Minibinder design against a Rhodospirillales HigB family toxin

The binder covers a patch of strands and adjoining loops on a type II toxin-antitoxin system HigB family toxin from Rhodospirillales. The patch mixes exposed hydrophobic side chains with charged ones, and the 90-residue minibinder meets it with helices 1 and 2. All structures and binding outcomes here are computed predictions, and none comes from an experiment.

Target sequence: MRIIARKVLVDFWSRHPETEKPLKAWFDRTRKAHWQSPQDVLDVFGTAKIINAERIRFKIHGNDYRLIVAFRFDVQIAWIKFVGTHAQYDKIDAKTVDKF

Starting binder: SEEEEEEREFRKIARFFARKLKKARGDKEKIRRVLKEVAEVIMVMAKTEERRKRFVEIFREVLREKLPDASEEEIEEMVRILKEFVEELQ

Predicted complex (target, then binder):
Amino acid sequence: MRIIARKVLVDFWSRHPETEKPLKAWFDRTRKAHWQSPQDVLDVFGTAKIINAERIRFKIHGNDYRLIVAFRFDVQIAWIKFVGTHAQYDKIDAKTVDKF
Amino acid sequence: SEEEEEEREFRKIARFFARKLKKARGDKEKIRRVLKEVAEVIMVMAKTEERRKRFVEIFREVLREKLPDASEEEIEEMVRILKEFVEELQ
């Protein structure tokens, strides 16, 4: 899938170095994937949560960080909508956040 | 060539966005939001200013193809907005 955009993750892990390895792993796995549904995503990322038809929340570095991604499976594109601490995630609306 | 394959792939993506724009006609805020998404895809796929300009031209062609009822003025306005977002994201 094409991911929009890697720069968002690079900027985040420059401020949170402990997230570099798990965010790179998430990016590399997702970039190589050809998922056709949210269930395909959950089969790979067992701790992920479906938010709605397009959005999935991921756990990064255990429970410390959250990543929200909007998927368009028909065109194989993923938009990163949020990356932040668990505390920051608790303050946003996961269905509507569009930080990037 | 690799460039030709990238252009074919972008045409498929552009046709997807053109369908979204067709449904959004008359909603200026939604049109701008969709065109920002197109610009974001262009920035990921096209690494040089020359390639970004080429992808904008491909998108114009696809708009004419998929929005046959749209005037040249309407198509050029969408392309102008797309160019604005591409410039903003550089």

Target residues are labelled as such, and all others belong to the binder. At the start, helix 1 places E9 in a salt bridge with target R2, I13 against target I77 and F17 against target W79. F16 lies across target R72, D74 and V75, with K20 near target R72. On helix 2, E37 leans on target W79, E40 hydrogen-bonds to it, E40 and V44 touch target I4, and M45 touches target R2.

A script chooses the edits. Each candidate is built on and compared with the current lead, the best design so far, which is initially the starting binder.

Candidate 1. The V44D variant is predicted to bind more strongly. V44 on helix 2 rests against target I4, whereas the aspartate lies against target R2 and forms a salt bridge with it. Valine has nothing to offer a positive charge, so the new pairing likely outweighs the hydrophobic contact given up. V44D is carried forward into the current lead.

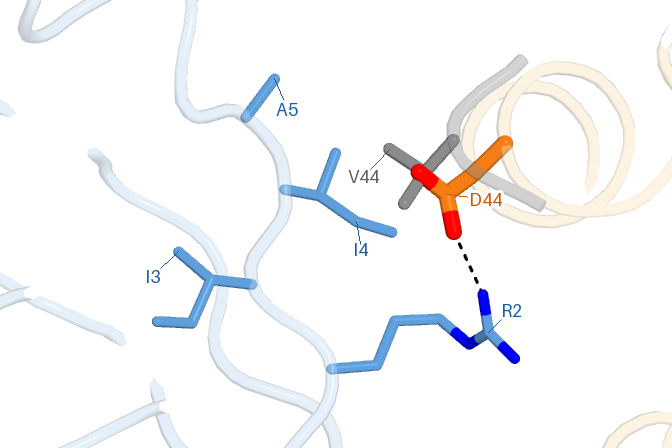
V44D beside target R2 and I4, with the old side chain in gray, the new one in orange and target residues in blue. Each close-up shows one of several predicted models, with close polar atoms joined by dashes; some don't hold up in repeat predictions, and the text doesn't count them.

Candidate 2. Predicted binding strength for F16R+D44W is far lower than for the current lead. The variant has no reliable placement on the target, so its new contacts are unknown. The edits remove the ring that covers target R72, D74 and V75 and the acid that pairs with target R2. A bulky tryptophan in place of that acid could be costly, as could an arginine near target R72, but their effects cannot be separated. Neither edit is kept.

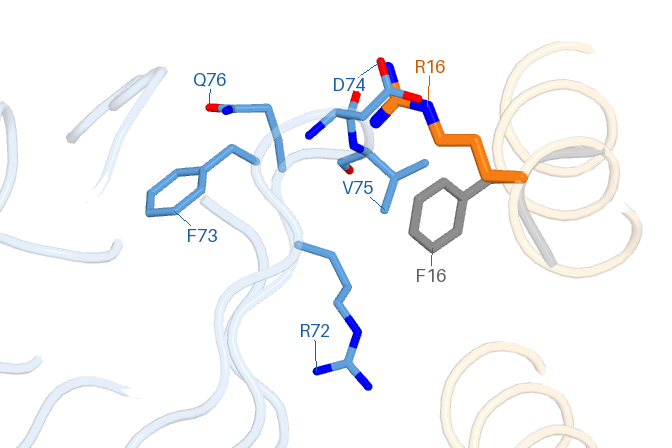
F16R near target R72, D74 and V75, with the variant laid onto the earlier design's pose.

Candidate 3. The computed verdict on K36H+E37Q+E40S is reduced binding. In the current lead, K36 hydrogen-bonds to the backbone of target F100, but histidine finds no lasting partner. Q37 still lies on target W79 and adds a hydrogen bond to it, yet the neutral amide gives up the salt bridges from E37 to target R72 and K81. The short S40 loses the glutamate's hydrogen bond to target W79 and only grazes target I4. Helix 2 seems to lose more polar contact than it gains, and the edits are dropped.

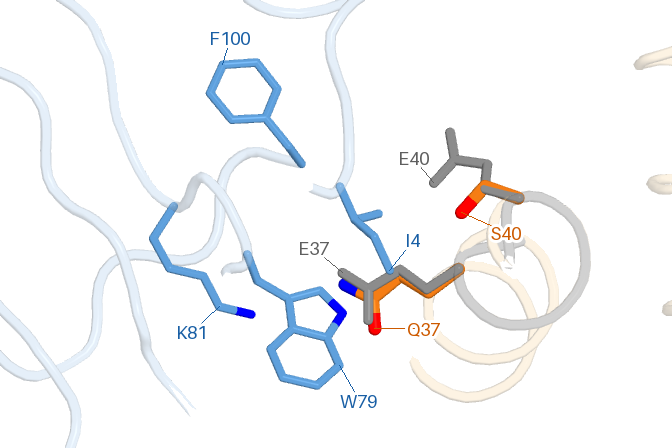
E37Q and E40S near target I4, W79, K81 and F100, with the old binder laid onto the new pose.

Candidate 4. The model says K12Y greatly weakens the interface with the target. K12 on helix 1 has no persistent target contact, and the tyrosine variant cannot be positioned with any certainty. The contacts do not explain this result. K12 stays.

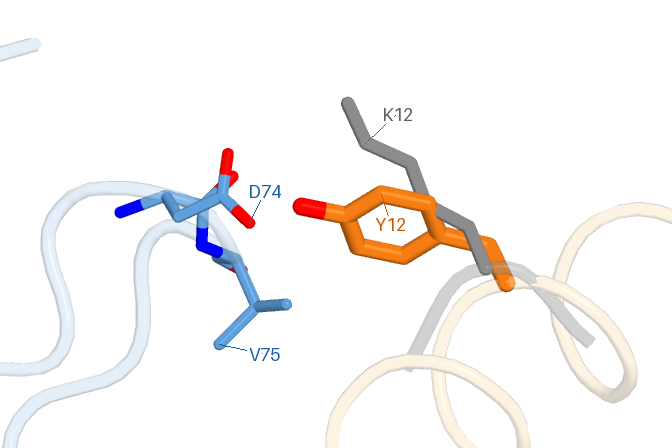
K12Y near target D74 and V75, with the variant laid onto the earlier design's pose.

Candidate 5. The predicted effect of E40F on binding is detrimental. Glutamate accepts a hydrogen bond from target W79, whose indole NH is a donor. Phenylalanine cannot take that role and settles against target I4 instead. The added hydrophobic contact apparently does not repay the lost bond, so the current lead keeps E40.

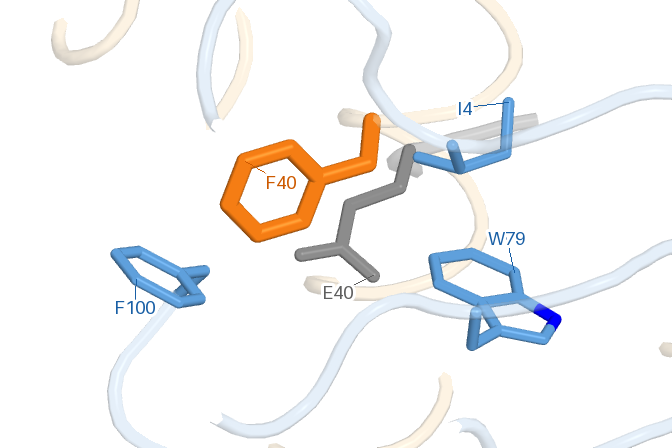
E40F among target I4, W79 and F100.

Candidate 6. Following F16K+K20S+D69E, the binder is expected to bind the target more strongly. K20 forms a salt bridge with target E54 but also sits near the like charge of target R72. Serine gives up the bridge and hydrogen-bonds to that arginine. K16 retains only target V75 from the patch that F16 covers, and loop position 69 stays clear of the target with either acid. Elsewhere, F17 moves from target W79 to target V75 and I77, I13 leaves target I77, and D44 lies less closely against target R2. Relief of the repulsion at target R72 is a plausible cause, though no edit is isolated. All three enter the current lead.

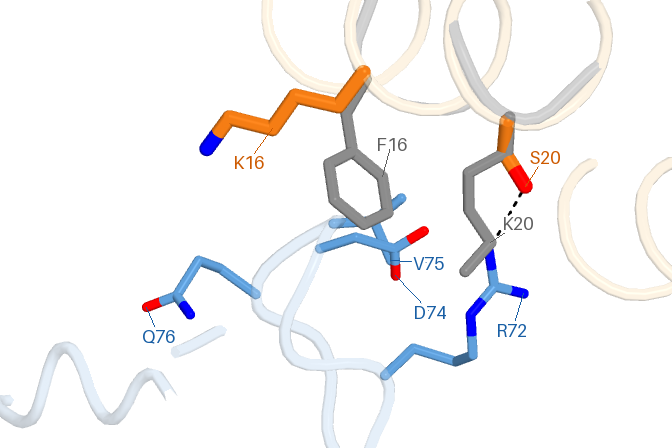
F16K and K20S near target R72, D74 and V75, with the old binder laid onto the new pose.

Candidate 7. The E5K+V34L variant is predicted to bind more strongly. Position 5 makes no stable target contact before or after, and L34 just brushes target R72, which V34 does not steadily reach. The larger changes lie elsewhere: I13 settles on target V75 and I77, F17 returns from those residues to target W79, and E37 loses its salt bridge with target R72. The gain may come indirectly from how helix 1 sits, since the edited side chains' own contacts explain little. Both edits join the current lead.

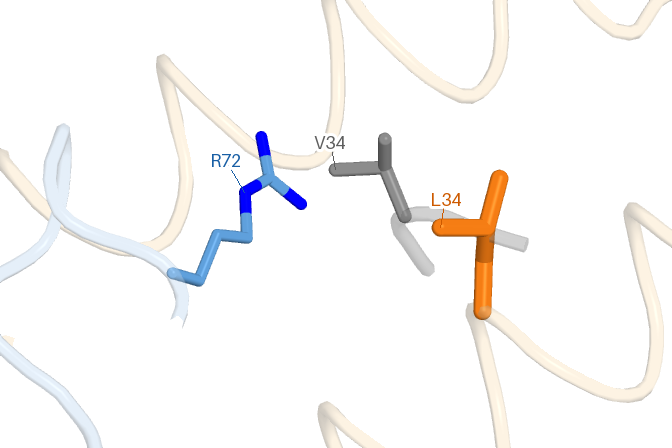
V34L beside target R72.

Candidate 8. Modelled binding strength for K36L+E37R+V41A is much lower than for the current lead. K36 now pairs with target D98, and leucine reduces that salt bridge to a glancing contact. R37 still lies on target W79 but brings a positive charge close to target R55 and K81. V41 sits against target I77, while the smaller alanine hardly reaches target I4 or I77. Lost pairing, repulsion and looser packing could each contribute. The edits are discarded.

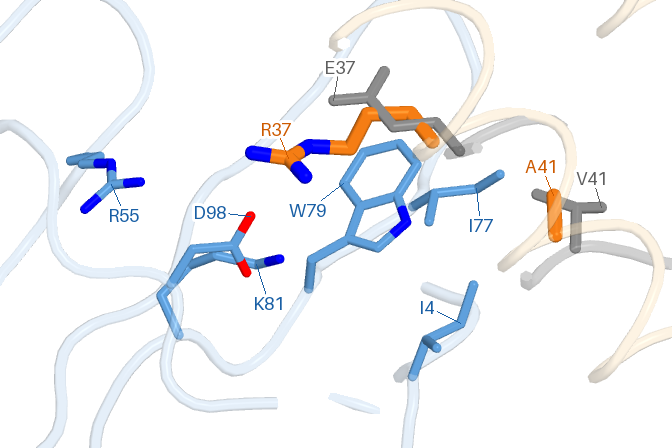
E37R and V41A among target I4, R55, I77, W79, K81 and D98.

Candidate 9. The predicted verdict on F17L is reduced binding. The phenylalanine ring rests against target W79, whereas leucine loses that contact and only skims target R72. K36 gains a hydrogen bond to the backbone of target F100, and E40 comes near the like charge of target D98. Leucine is hydrophobic too, which suggests that the size and flat shape of the ring matter here. F17 is retained.

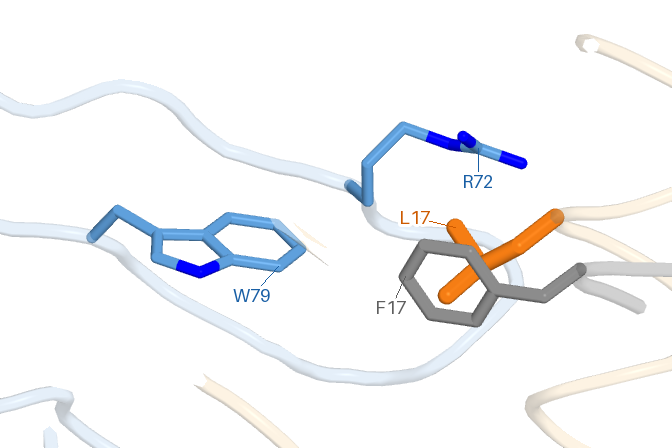
F17L near target R72 and W79.

Candidate 10. The model says E40G+D44T severely weakens the interface. Glycine has no side chain to hydrogen-bond with target W79 and makes only faint contact with target I4. Threonine still touches target R2 but lacks the aspartate's salt bridge and its contact with target I4 in the current lead. A new hydrogen bond from K36 to the backbone of target F100 appears not to compensate. Glycine may also loosen helix 2. Neither edit is kept.

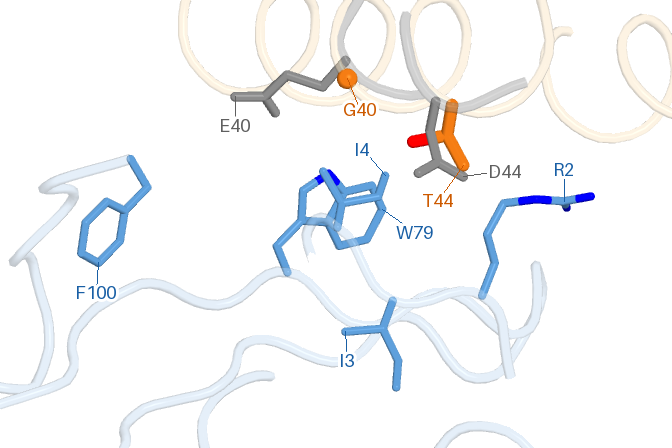
E40G and D44T near target R2, I4, W79 and F100.

Candidate 11. The computed effect of D44R on binding is unfavorable. Arginine keeps the contact with target I4 but replaces the salt bridge to target R2 with a close approach of positive charges. E40 gains contact with target I4, and K36 loses its bridge to target D98. Together with candidate 1, this points to a preference for negative charge at position 44. D44 stays.

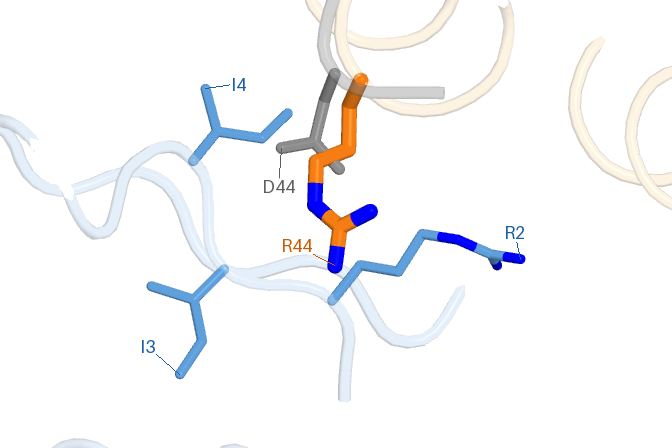
D44R beside target R2 and I4.

Candidate 12. Following S20D, the binder is predicted to bind about as strongly as before. The serine's hydrogen bond to target R72 becomes a salt bridge with the same residue. A carboxylate is harder to strip of water than a hydroxyl, which may cancel the added attraction. Either small polar side chain seems to suit the site, and the current lead keeps S20.

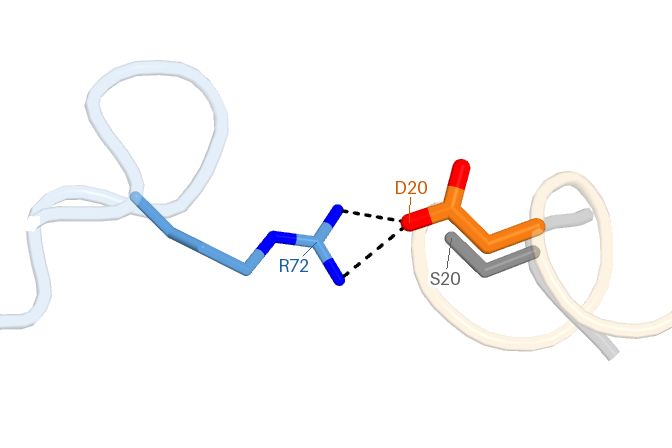
S20D beside target R72.

Candidate 13. The E40F variant, this time built on the updated lead, is expected to bind far less strongly. The ring touches target I4 and W79, but the hydrogen bond to target W79 is again lost. K16 gains a hydrogen bond to the backbone of target D74, and V41 reaches target W79. Meanwhile I13 leaves target I77, F17 leaves target W79, and K36 parts from target D98. The bulky ring may disturb the fit of both helices as well as removing a polar anchor. The edit is dropped.

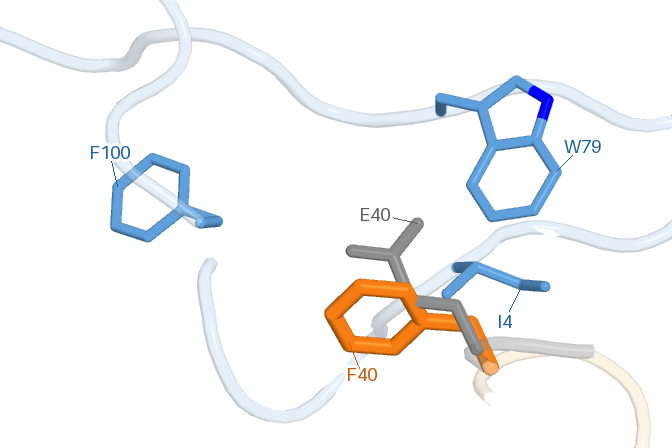
E40F among target I4, W79 and F100.

Candidate 14. Binding strength for I13Q+D44N is predicted to be far below that of the current lead. I13 covers target V75 and I77, while glutamine keeps target I77 and hydrogen-bonds to the backbone of target V75. N44 still touches target I4 but offers target R2 a hydrogen bond in place of a salt bridge. F17 shifts from target W79 to target V75 and I77, S20 switches from target R72 to target D74, and K36 loses target D98. The neutral amides seem poor substitutes for a hydrophobe and an acid, although their shares of the loss are unknown. Neither is kept.

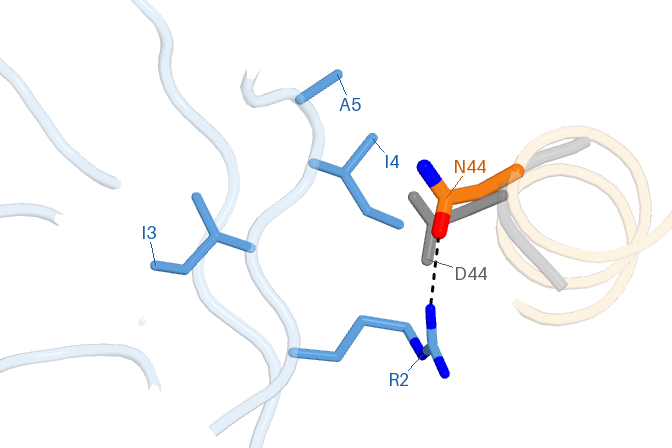
D44N beside target R2 and I4.

Candidate 15. The modelled verdict on K16R+S20M+M45A is sharply reduced binding. R16 keeps the lysine's contact with target V75 and also lies on target D74, hydrogen-bonding to its backbone. M20 loses the serine's bond to target R72 and only grazes target R72, D74 and V75. A45 scarcely reaches target R2, which M45 lies against. E37 regains a salt bridge with target R72, but K36 loses target D98 and V41 loses target I77. The losses plausibly outweigh the gains, with no single edit shown to be responsible. All three are discarded.

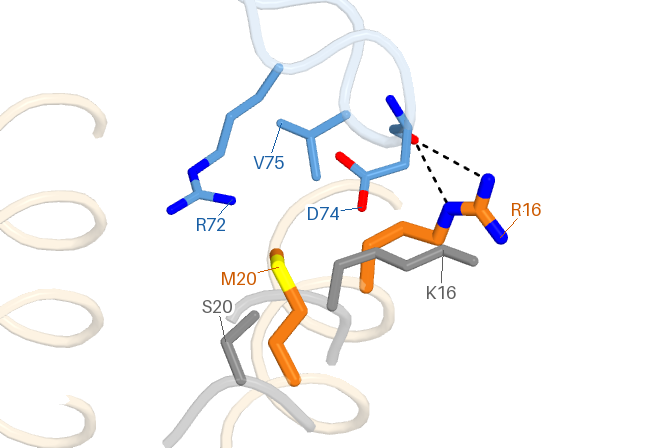
K16R and S20M near target R72, D74 and V75.

Candidate 16. The model says F17M weakens the interface with the target. Like leucine, methionine gives up the contact with target W79 and only brushes target R72, while K36 again gains a hydrogen bond to the backbone of target F100. A flexible hydrophobic chain apparently cannot stand in for the ring. F17 stays.

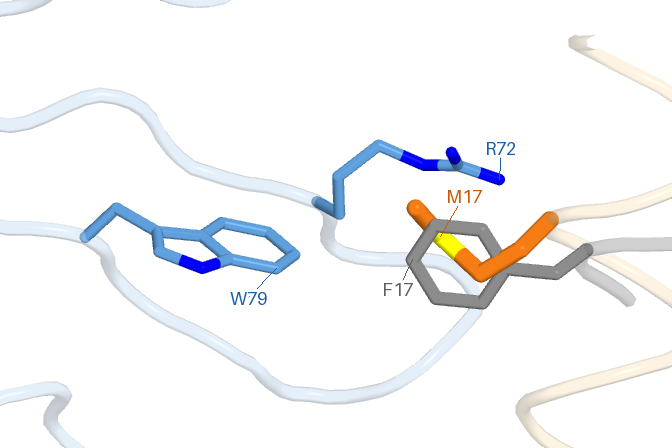
F17M near target R72 and W79.

The best design overall is candidate 7, which carries E5K+F16K+K20S+V34L+V44D+D69E. It is predicted to bind far better than the starting binder, and its interface is modelled with confidence.

Final binder: SEEEKEEREFRKIARKFARSLKKARGDKEKIRRLLKEVAEVIMDMAKTEERRKRFVEIFREVLREKLPEASEEEIEEMVRILKEFVEELQ

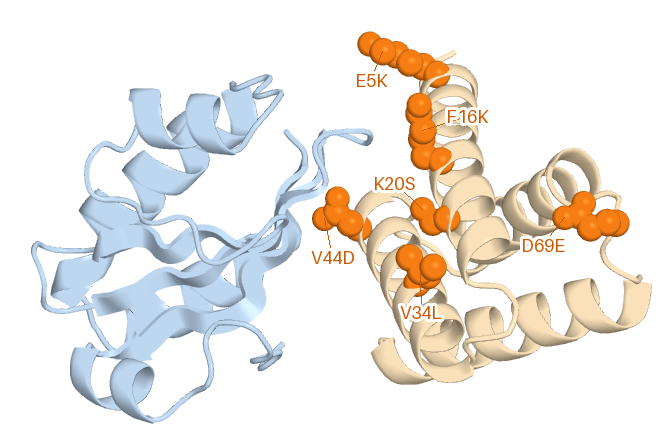
The whole final complex, with the target in pale blue, the binder in pale orange and the side chains that differ from the start as orange spheres.

Against this target, the predictions favor a hydrophobic center with well-matched polar residues around it. The clearest preferences, each supported by single edits, are an aspartate at position 44 for target R2, a phenylalanine at 17 against target W79, and a glutamate at 40 to hydrogen-bond with that tryptophan. At position 20, serine and aspartate serve target R72 about equally well.

Other roles rest on the modelled contacts and on combined edits, so they are less certain. I13 and V41 supply hydrophobic cover for target I77, with I13 and K16 against target V75. E9 and M45 join D44 around target R2, K36 pairs with target D98, and E37 lies on target W79.

The predictions disfavor arginine at 44, leucine or methionine at 17, phenylalanine at 40 and, for reasons the contacts leave open, tyrosine at 12. More tentatively, they argue against positive charge at 37 or 20, near the target's basic residues, and against shortening the side chains at 40, 41 and 45.